Client: The target is a cobalamin B12-binding domain-containing protein from Actinomycetes.

Target sequence: MNVYETGGTRPTALLAGPPSDAHTWNLLYLQLLMTELGWQVSNLGPCTPVRLLVAESARCAPDLVVISTVNGHGYHEGLTLIRSLRREAHLRDTPIVVGGKLGIDGPDDGSRLKRLRDAGYDDVFDGDGQVPRFQVLLDSLRHHARRQASPAPAVR

Starting minibinder: PTPEERAISEQVQAYILEFLERIQRGELRKAMEIAERAERLAATIDDPEIAEMLARLRRLLDMERAEMRANGEDPDA

In silico complex, binder last:
């Protein structure tokens, strides 16, 4: 039995703004929230190049990638970004979410939400009032990460 | 917001960033000092988003102080 098992590691996340978004306050808010909830956060900052996000995710193998954008262009840029990220083998199964002001609210009947999820986002948090639902996701992923630290189920 | 209020908000955000860096490095005394500066400066403006961020910052600081006490250390020393 290893001395460092059981509850010794915190789940890790990468947090970034997409290449076209220079806003920083949304990232600071999320970093405070996620840190309070027990996550170790690497905040890559605004205007994160896709290649940096890919390289950092390969280096640290995060339990979650969070993209936050508030510049109003998040739907189309979010589609381009996730397609690039999911081409990477090390990110094939990593949870990746996007949130902020994506421009998909209103009567679109969720078709843009579906397109983002079909392109590879595990969840999408558009518009005001999404923080409670994001907290639920963070708690769920934190418990899932701890279960993955236990012995794996038998191979089929 | 006025240009002055925007500048104050930006400085508070810079303090919040430094606070998070200090917490990550385990520098709790320095994090406490930065939190106090952030709170004093933010008190000069009426910004609900900044106020919410500082409430979370305060909760995080209190959690770290409580952990320090649980380890037999005095966070106020």
């Amino acid at each position: 039995m290893n001395v460092y098992e059981t509850g010794g590691t915190r789940p890790t996340a990468l947090l970034a703004g997409p290449p076209s978004d220079a806003h920083t306050w949304n990232l600071l808010y999320l970093q405070l929230l996620m840190t309070e909830l027990g996550w170790q956060v690497s905040n890559l900052g605004p205007c994160t190049p896709v290649r940096l996000l890919v390289a950092e995710s390969a280096r640290c193998a995060p339990d979650l990638v969070v993209i936050s954008t508030v510049n109003g262009h998040g739907y189309h840029e979010g589609l381009t970004l996730i397609r690039s990220l999911r081409r990477e083998a090390h990110l094939r199964d990593t949870p990746i979410v996007v949130g902020g002001k994506l421009g998909i609210d209103g009567p679109d009947d969720g078709s843009r939400l579906k397109r983002l999820r079909d392109a590879g986002y595990d969840d999408v948090f558009d518009g005001d009032g999404q923080v409670p639902r994001f907290q639920v996701l963070l708690d769920s992923l934190r418990h899932h990460a701890r279960r993955q630290a236990s012995p794996a189920p038998a191979v089929r | 917001p006025t240009p002055e209020e925007r500048a104050i908000s930006e400085q508070v955000q810079a303090y919040i960033l430094e606070f998070l860096e200090r917490i990550q490095r385990g520098e709790l005394r320095k994090a406490m000092e930065i939190a106090e500066r952030a709170e004093r400066l933010a008190a000069t403006i009426d910004d609900p988003e900044i106020a919410e961020m500082l409430a979370r910052l305060r909760r995080l600081l209190d959690m770290e102080r409580a952990e320090m006490r649980a380890n037999g250390e005095d966070p106020d020393a």

Consultant: None of these binders has been made or tested, so every structure and binding effect here is a prediction.

Client: The first trial is L20V. In binder helix 1, L20 rests against the target's Q31 and L32. What does a shorter side chain do?

Consultant: Predicted affinity is lower. Valine keeps those neighbors and adds target T35, but probably fills the space less well than leucine. The starting design remains the template.

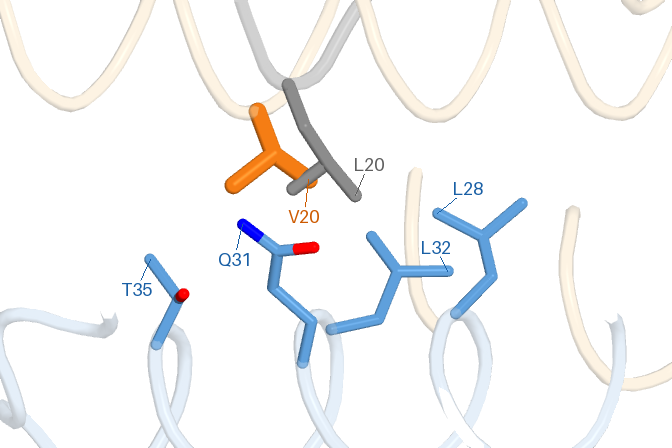
L20V beside target Q31, L32 and T35, with the old side chain gray, the new one orange and target residues blue. Here and below, any dashes link polar atoms that lie close in one sampled model; a bond that most other predictions lack is treated as absent in the text.

Client: What about M53E? From helix 3, M53 lies against target W25, L28, Y29 and L32.

Consultant: It comes out far behind in the prediction, and the binder finds no reliable placement. The likely cause is a charge forced into an aromatic and aliphatic patch that suits flexible, nonpolar methionine.

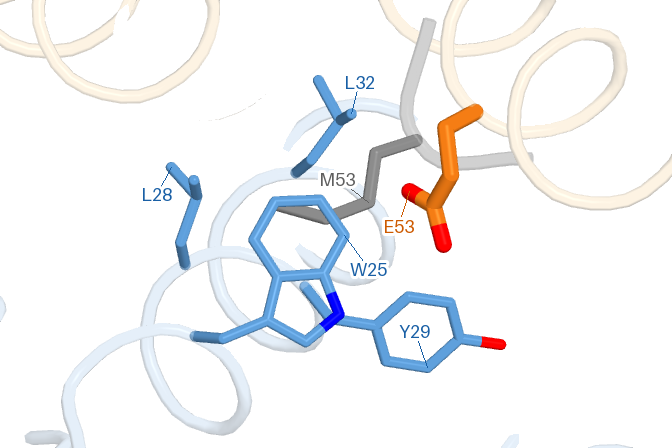
M53E with target W25, L28, Y29 and L32.

Client: And E49Q, where the helix 3 glutamate touches target W25?

Consultant: That mutation is predicted to stabilize the complex, so it enters the template. Glutamine keeps the same contact. A neutral amide may be easier than a carboxylate to shield from water beside the tryptophan ring.

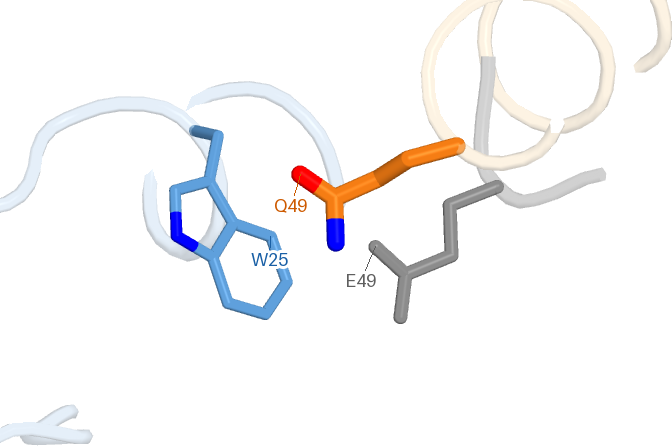
E49Q next to target W25.

Client: How does L20I fare, changing the branching of the leucine against target Q31 and L32?

Consultant: Predicted affinity is much lower. Isoleucine touches the same residues, while binder E52 loses its packing against target Y29. Shape seems to matter here beyond hydrophobicity, and isoleucine branches closer to the backbone.

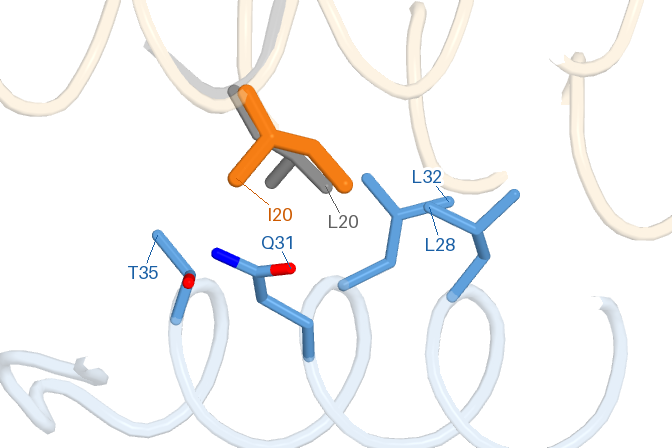
L20I with target L28, Q31, L32 and T35.

Client: Suppose that leucine, still against target Q31 and L32, becomes charged through L20E.

Consultant: The variant falls behind in the prediction. Glutamate gains a hydrogen bond to target T35, but binder E52 loses hold of target Y29. The new bond probably cannot repay the loss of leucine's nonpolar fit.

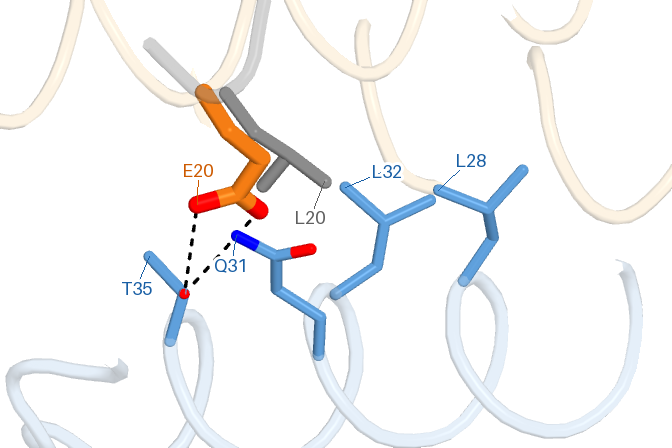
L20E among target Q31, L32 and T35.

Client: Next is I16Y+L17M+E52K+E67F. I16 touches target L32, L17 touches L28, E52 hydrogen-bonds to Y29, and E67 has no lasting partner.

Consultant: Together they are predicted to destabilize the complex severely, leaving no trustworthy binding arrangement. Crowding by tyrosine or the charge reversal at 52 could contribute, but no mutation can be singled out.

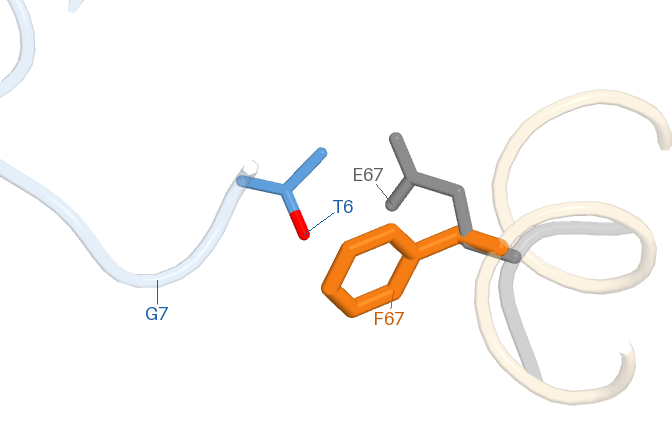
E67F, with the variant overlaid on the earlier design's pose, near target T6 and G7.

Client: What happens with L17K alone, replacing the helix 1 leucine that meets target L28?

Consultant: Predicted affinity is about the same, and the template stays. Lysine only grazes L28, while binder I16, I50 and M53 pick up target W25. Position 17 may be peripheral enough for a charged tip to reach water.

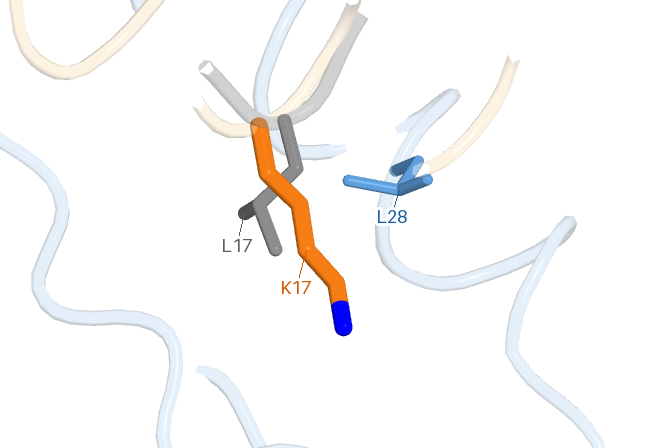
L17K near target L28.

Client: Consider Q49A+E52M+M53Y+M63Y, all in helix 3. Q49 touches target W25, E52 bonds to Y29, M53 covers L28, Y29 and L32, and M63 meets E36.

Consultant: This set lands far behind in the prediction, with no dependable docking. As with M53E, the central methionine is gone, and a rigid ring may fit its site poorly, though the other mutations could also be responsible.

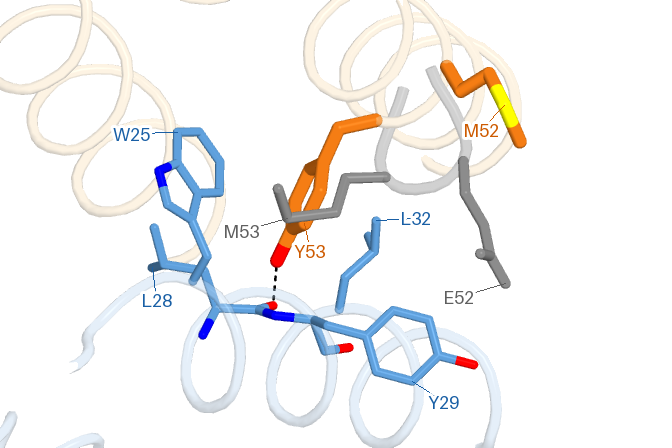
M53Y and E52M with target W25, L28, Y29 and L32.

Client: S9D changes a helix 1 serine that has no regular contact with the target. Does it matter?

Consultant: Predicted affinity is higher, and D9 joins the template. Aspartate lies against target W25 and hydrogen-bonds to it, plausibly through the ring NH. Binder I16 shifts from target L32 to W25, Q49 leaves W25, and E52 loses its bond to Y29. The new polar anchor apparently outweighs those losses.

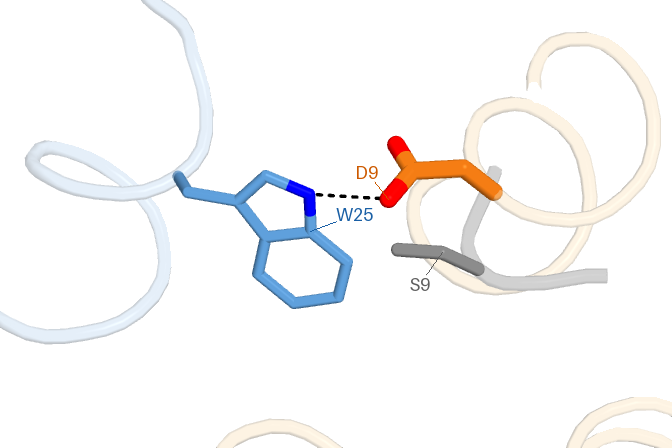
S9D beside target W25.

Client: Then comes D9N+Q13N+L60I+M63Y. D9 bonds to target W25, Q13 bonds to T24 and touches W25 and L28, L60 meets T35 and E36, and M63 currently lacks a stable partner.

Consultant: The combination is predicted to destabilize the complex. I60 adds target L32 and Y63 reaches V3 and Y4, but N9 disengages and N13 keeps only L28. Losing the hydrogen bonds to W25 and T24 is a plausible cause, although these mutations are not separated.

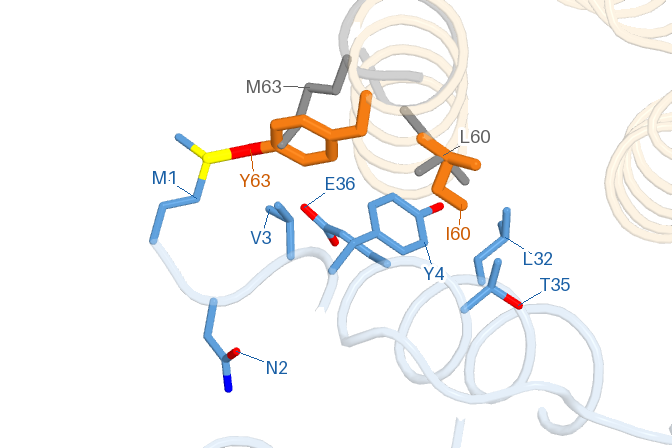
L60I and M63Y with target V3, Y4, L32, T35 and E36.

Client: What does L20I do in this template, where L20 touches target T35 as well as Q31 and L32?

Consultant: It comes out far behind in the prediction. Its own partners persist, but binder Q24 loses target Q40 and its hydrogen bond to the V41 backbone, and binder L57 leaves L32. The altered shape may unsettle neighboring contacts.

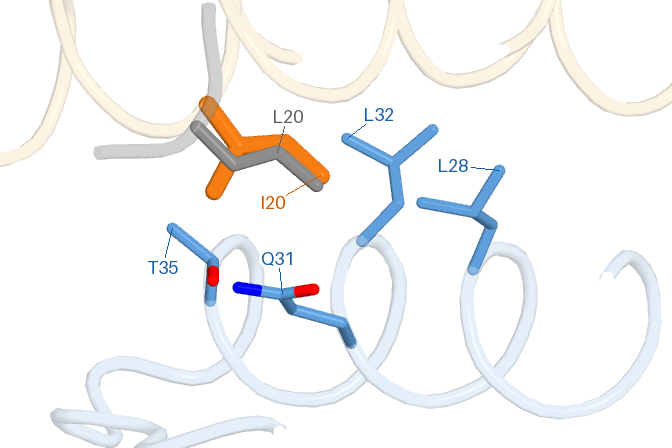
L20I against target Q31, L32 and T35.

Client: And E64D, shortening a helix 3 glutamate that just brushes target M1?

Consultant: Predicted affinity drops. Aspartate has no persistent contact, but losing so faint a touch explains little. Its weaker tendency to form helices could play a part.

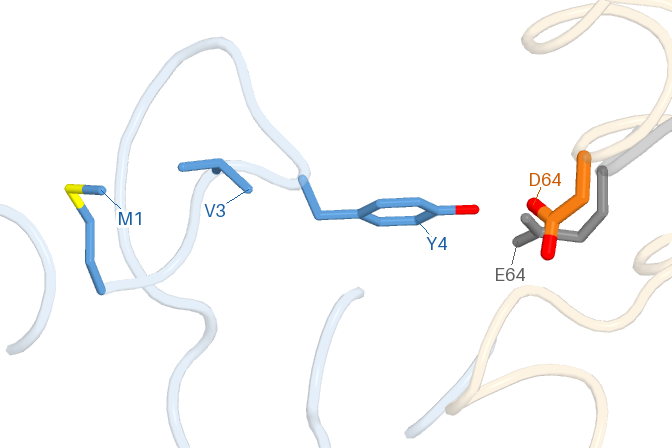
E64D near target M1, V3 and Y4.

Client: How about Q13H? This helix 1 glutamine hydrogen-bonds to target T24 and lies along W25 and L28.

Consultant: It is predicted to destabilize the complex greatly. Histidine retains those interactions, yet binder R56 and L57 both lose target L32, and binder Q24 loses Q40. Perhaps the stiff ring satisfies T24 only by displacing the binder, whereas glutamine has the length and flexibility to adapt.

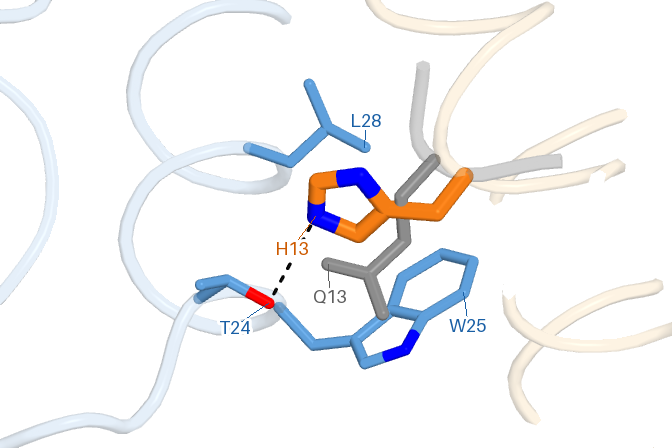
Q13H with target T24, W25 and L28.

Client: I50L swaps isomers at a helix 3 position touching target W25. What is the result?

Consultant: Much lower predicted affinity. Leucine still meets W25, and the only loss is between binder L57 and target L32. The contacts don't account for so large an effect.

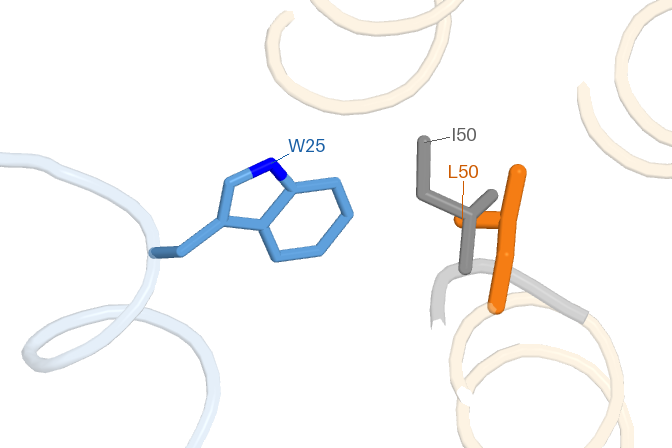
I50L beside target W25.

Client: What about L20V with D9 present, and L20 against target Q31, L32 and T35?

Consultant: It comes out behind in the prediction. Valine keeps those partners, and binder I16 gains target L32 while L57 loses it. Leucine again seems the closer fit.

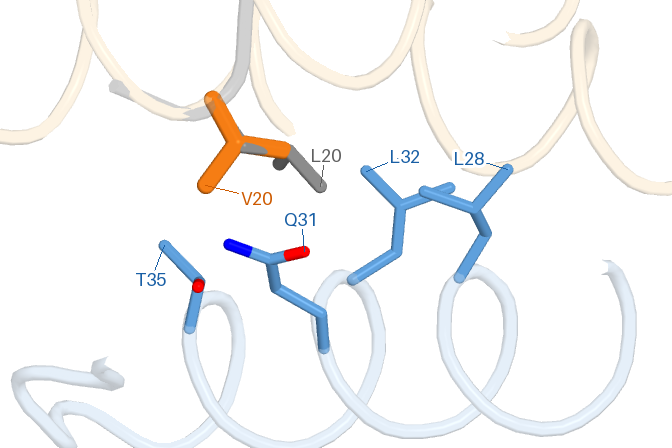
L20V with target L28, Q31, L32 and T35.

Client: Now E52Y, in helix 3. The glutamate no longer holds on to any target residue.

Consultant: Predicted affinity rises, making this the template. Tyrosine makes only glancing contact with target Y29, too little to explain the gain. Removing a charge beside the hydrophobic patch may help.

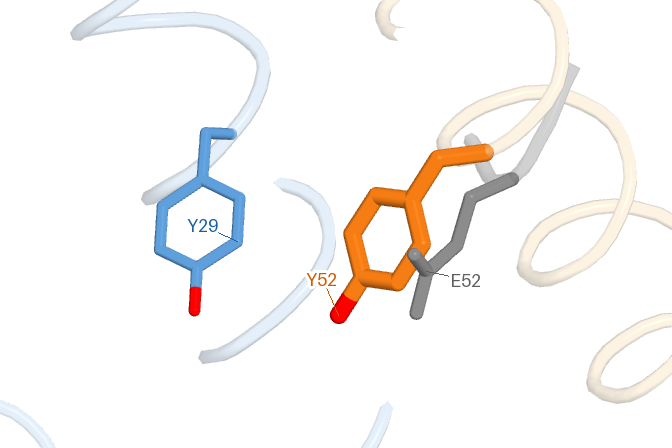
E52Y near target Y29.

Client: With Y52 in place, how does L20I do? The leucine still touches target Q31, L32 and T35.

Consultant: Once more it is predicted to destabilize the complex strongly. This time the contacts are unchanged and offer no explanation, but the same result across templates suggests that leucine's exact shape matters.

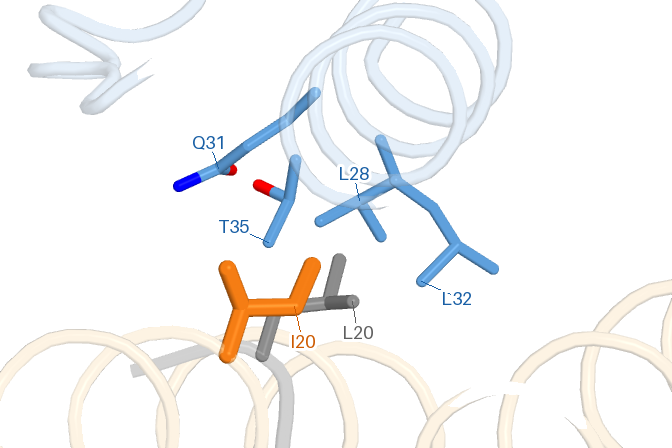
L20I alongside target Q31, L32 and T35.

Client: Take L17F+F19I+M32R+I50A. L17 touches target L28 and I50 touches W25, while binder F19, in helix 1, and M32, in helix 2, make no sustained contact.

Consultant: The set comes out ahead in the prediction, and the whole group enters the template. F17 spans target L28 and N43, A50 still meets W25, and I19 and R32 remain out of contact. Binder E21 gains a hydrogen bond to target Q31, and Q49 returns to W25. A broader ring at 17 and more room at 50 may improve the fit, but the credit belongs to the group.

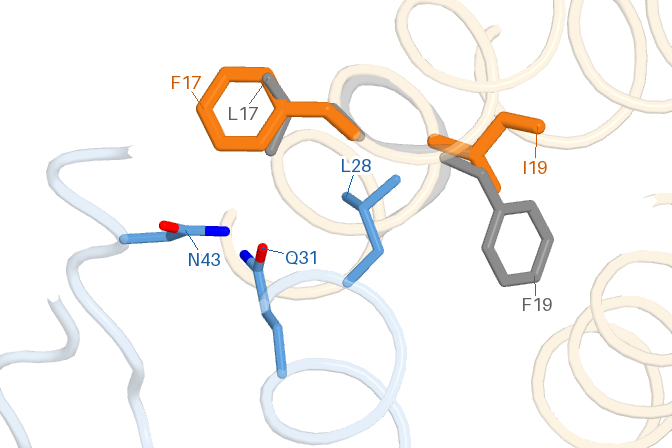
L17F and F19I with target L28, Q31 and N43.

Client: What of D9N+I16P+L57V+E67Y? D9 bonds to target W25, I16 lies against W25 and L28, L57 skims L32, and E67 skims N2 and Y4.

Consultant: Predicted affinity is far lower, and no credible complex emerges. Proline probably disrupts helix 1, and asparagine may give up the W25 bond, though neither effect is isolated.

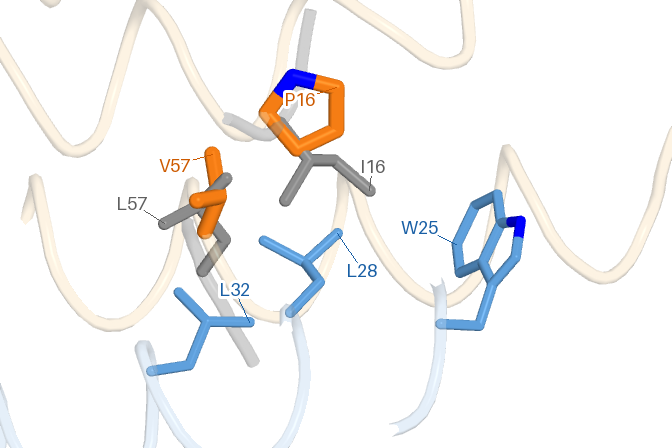
I16P and L57V with target W25, L28 and L32.

Client: Which design is best overall?

Consultant: The template carrying S9D+L17F+F19I+M32R+E49Q+I50A+E52Y. It comes out far ahead of the start in the prediction, with a confidently modelled interface.

Final sequence: PTPEERAIDEQVQAYIFEILERIQRGELRKAREIAERAERLAATIDDPQAAYMLARLRRLLDMERAEMRANGEDPDA

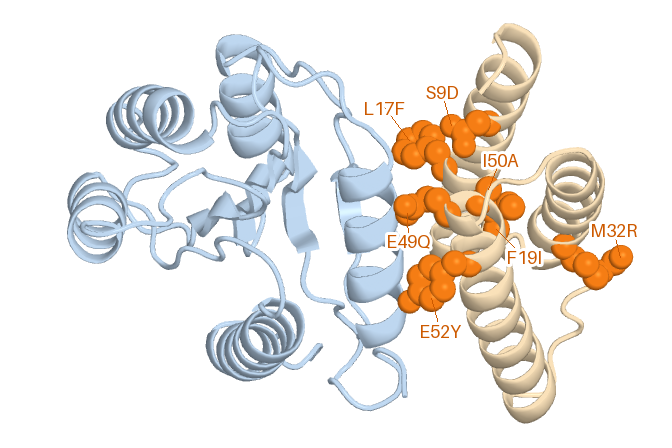
The whole final complex, with the target pale blue, the binder pale orange and side chains that differ from the start as orange spheres.

Client: So what does this target want from a binder?

Consultant: The predictions favor nonpolar cover from binder helices 1 and 3 over the target's helical patch of W25, L28, Y29 and L32. Flexible M53 spans the patch, supported by I16 and L60. Position 20, against target Q31 and L32, prefers leucine to every replacement tried.

Around that center, they favor well-placed polar groups: binder D9 bonding to target W25, and Q13 to T24. The modelled interface also has binder E21 bonding to target Q31, Q24 to T35 and the V41 backbone, and R56 forming a salt bridge with E36, though these are not tested individually. Neutral glutamine at 49 and tyrosine at 52 are preferred to glutamate. Position 17 is more tolerant, and F17 and A50 have support only as part of a group.

The predictions argue against glutamate at 20 or 53, branching next to the backbone at 20, histidine at 13, leucine at 50, aspartate at 64 and probably proline within helix 1. Even a similar side chain that keeps all its contacts can sharply lower predicted affinity.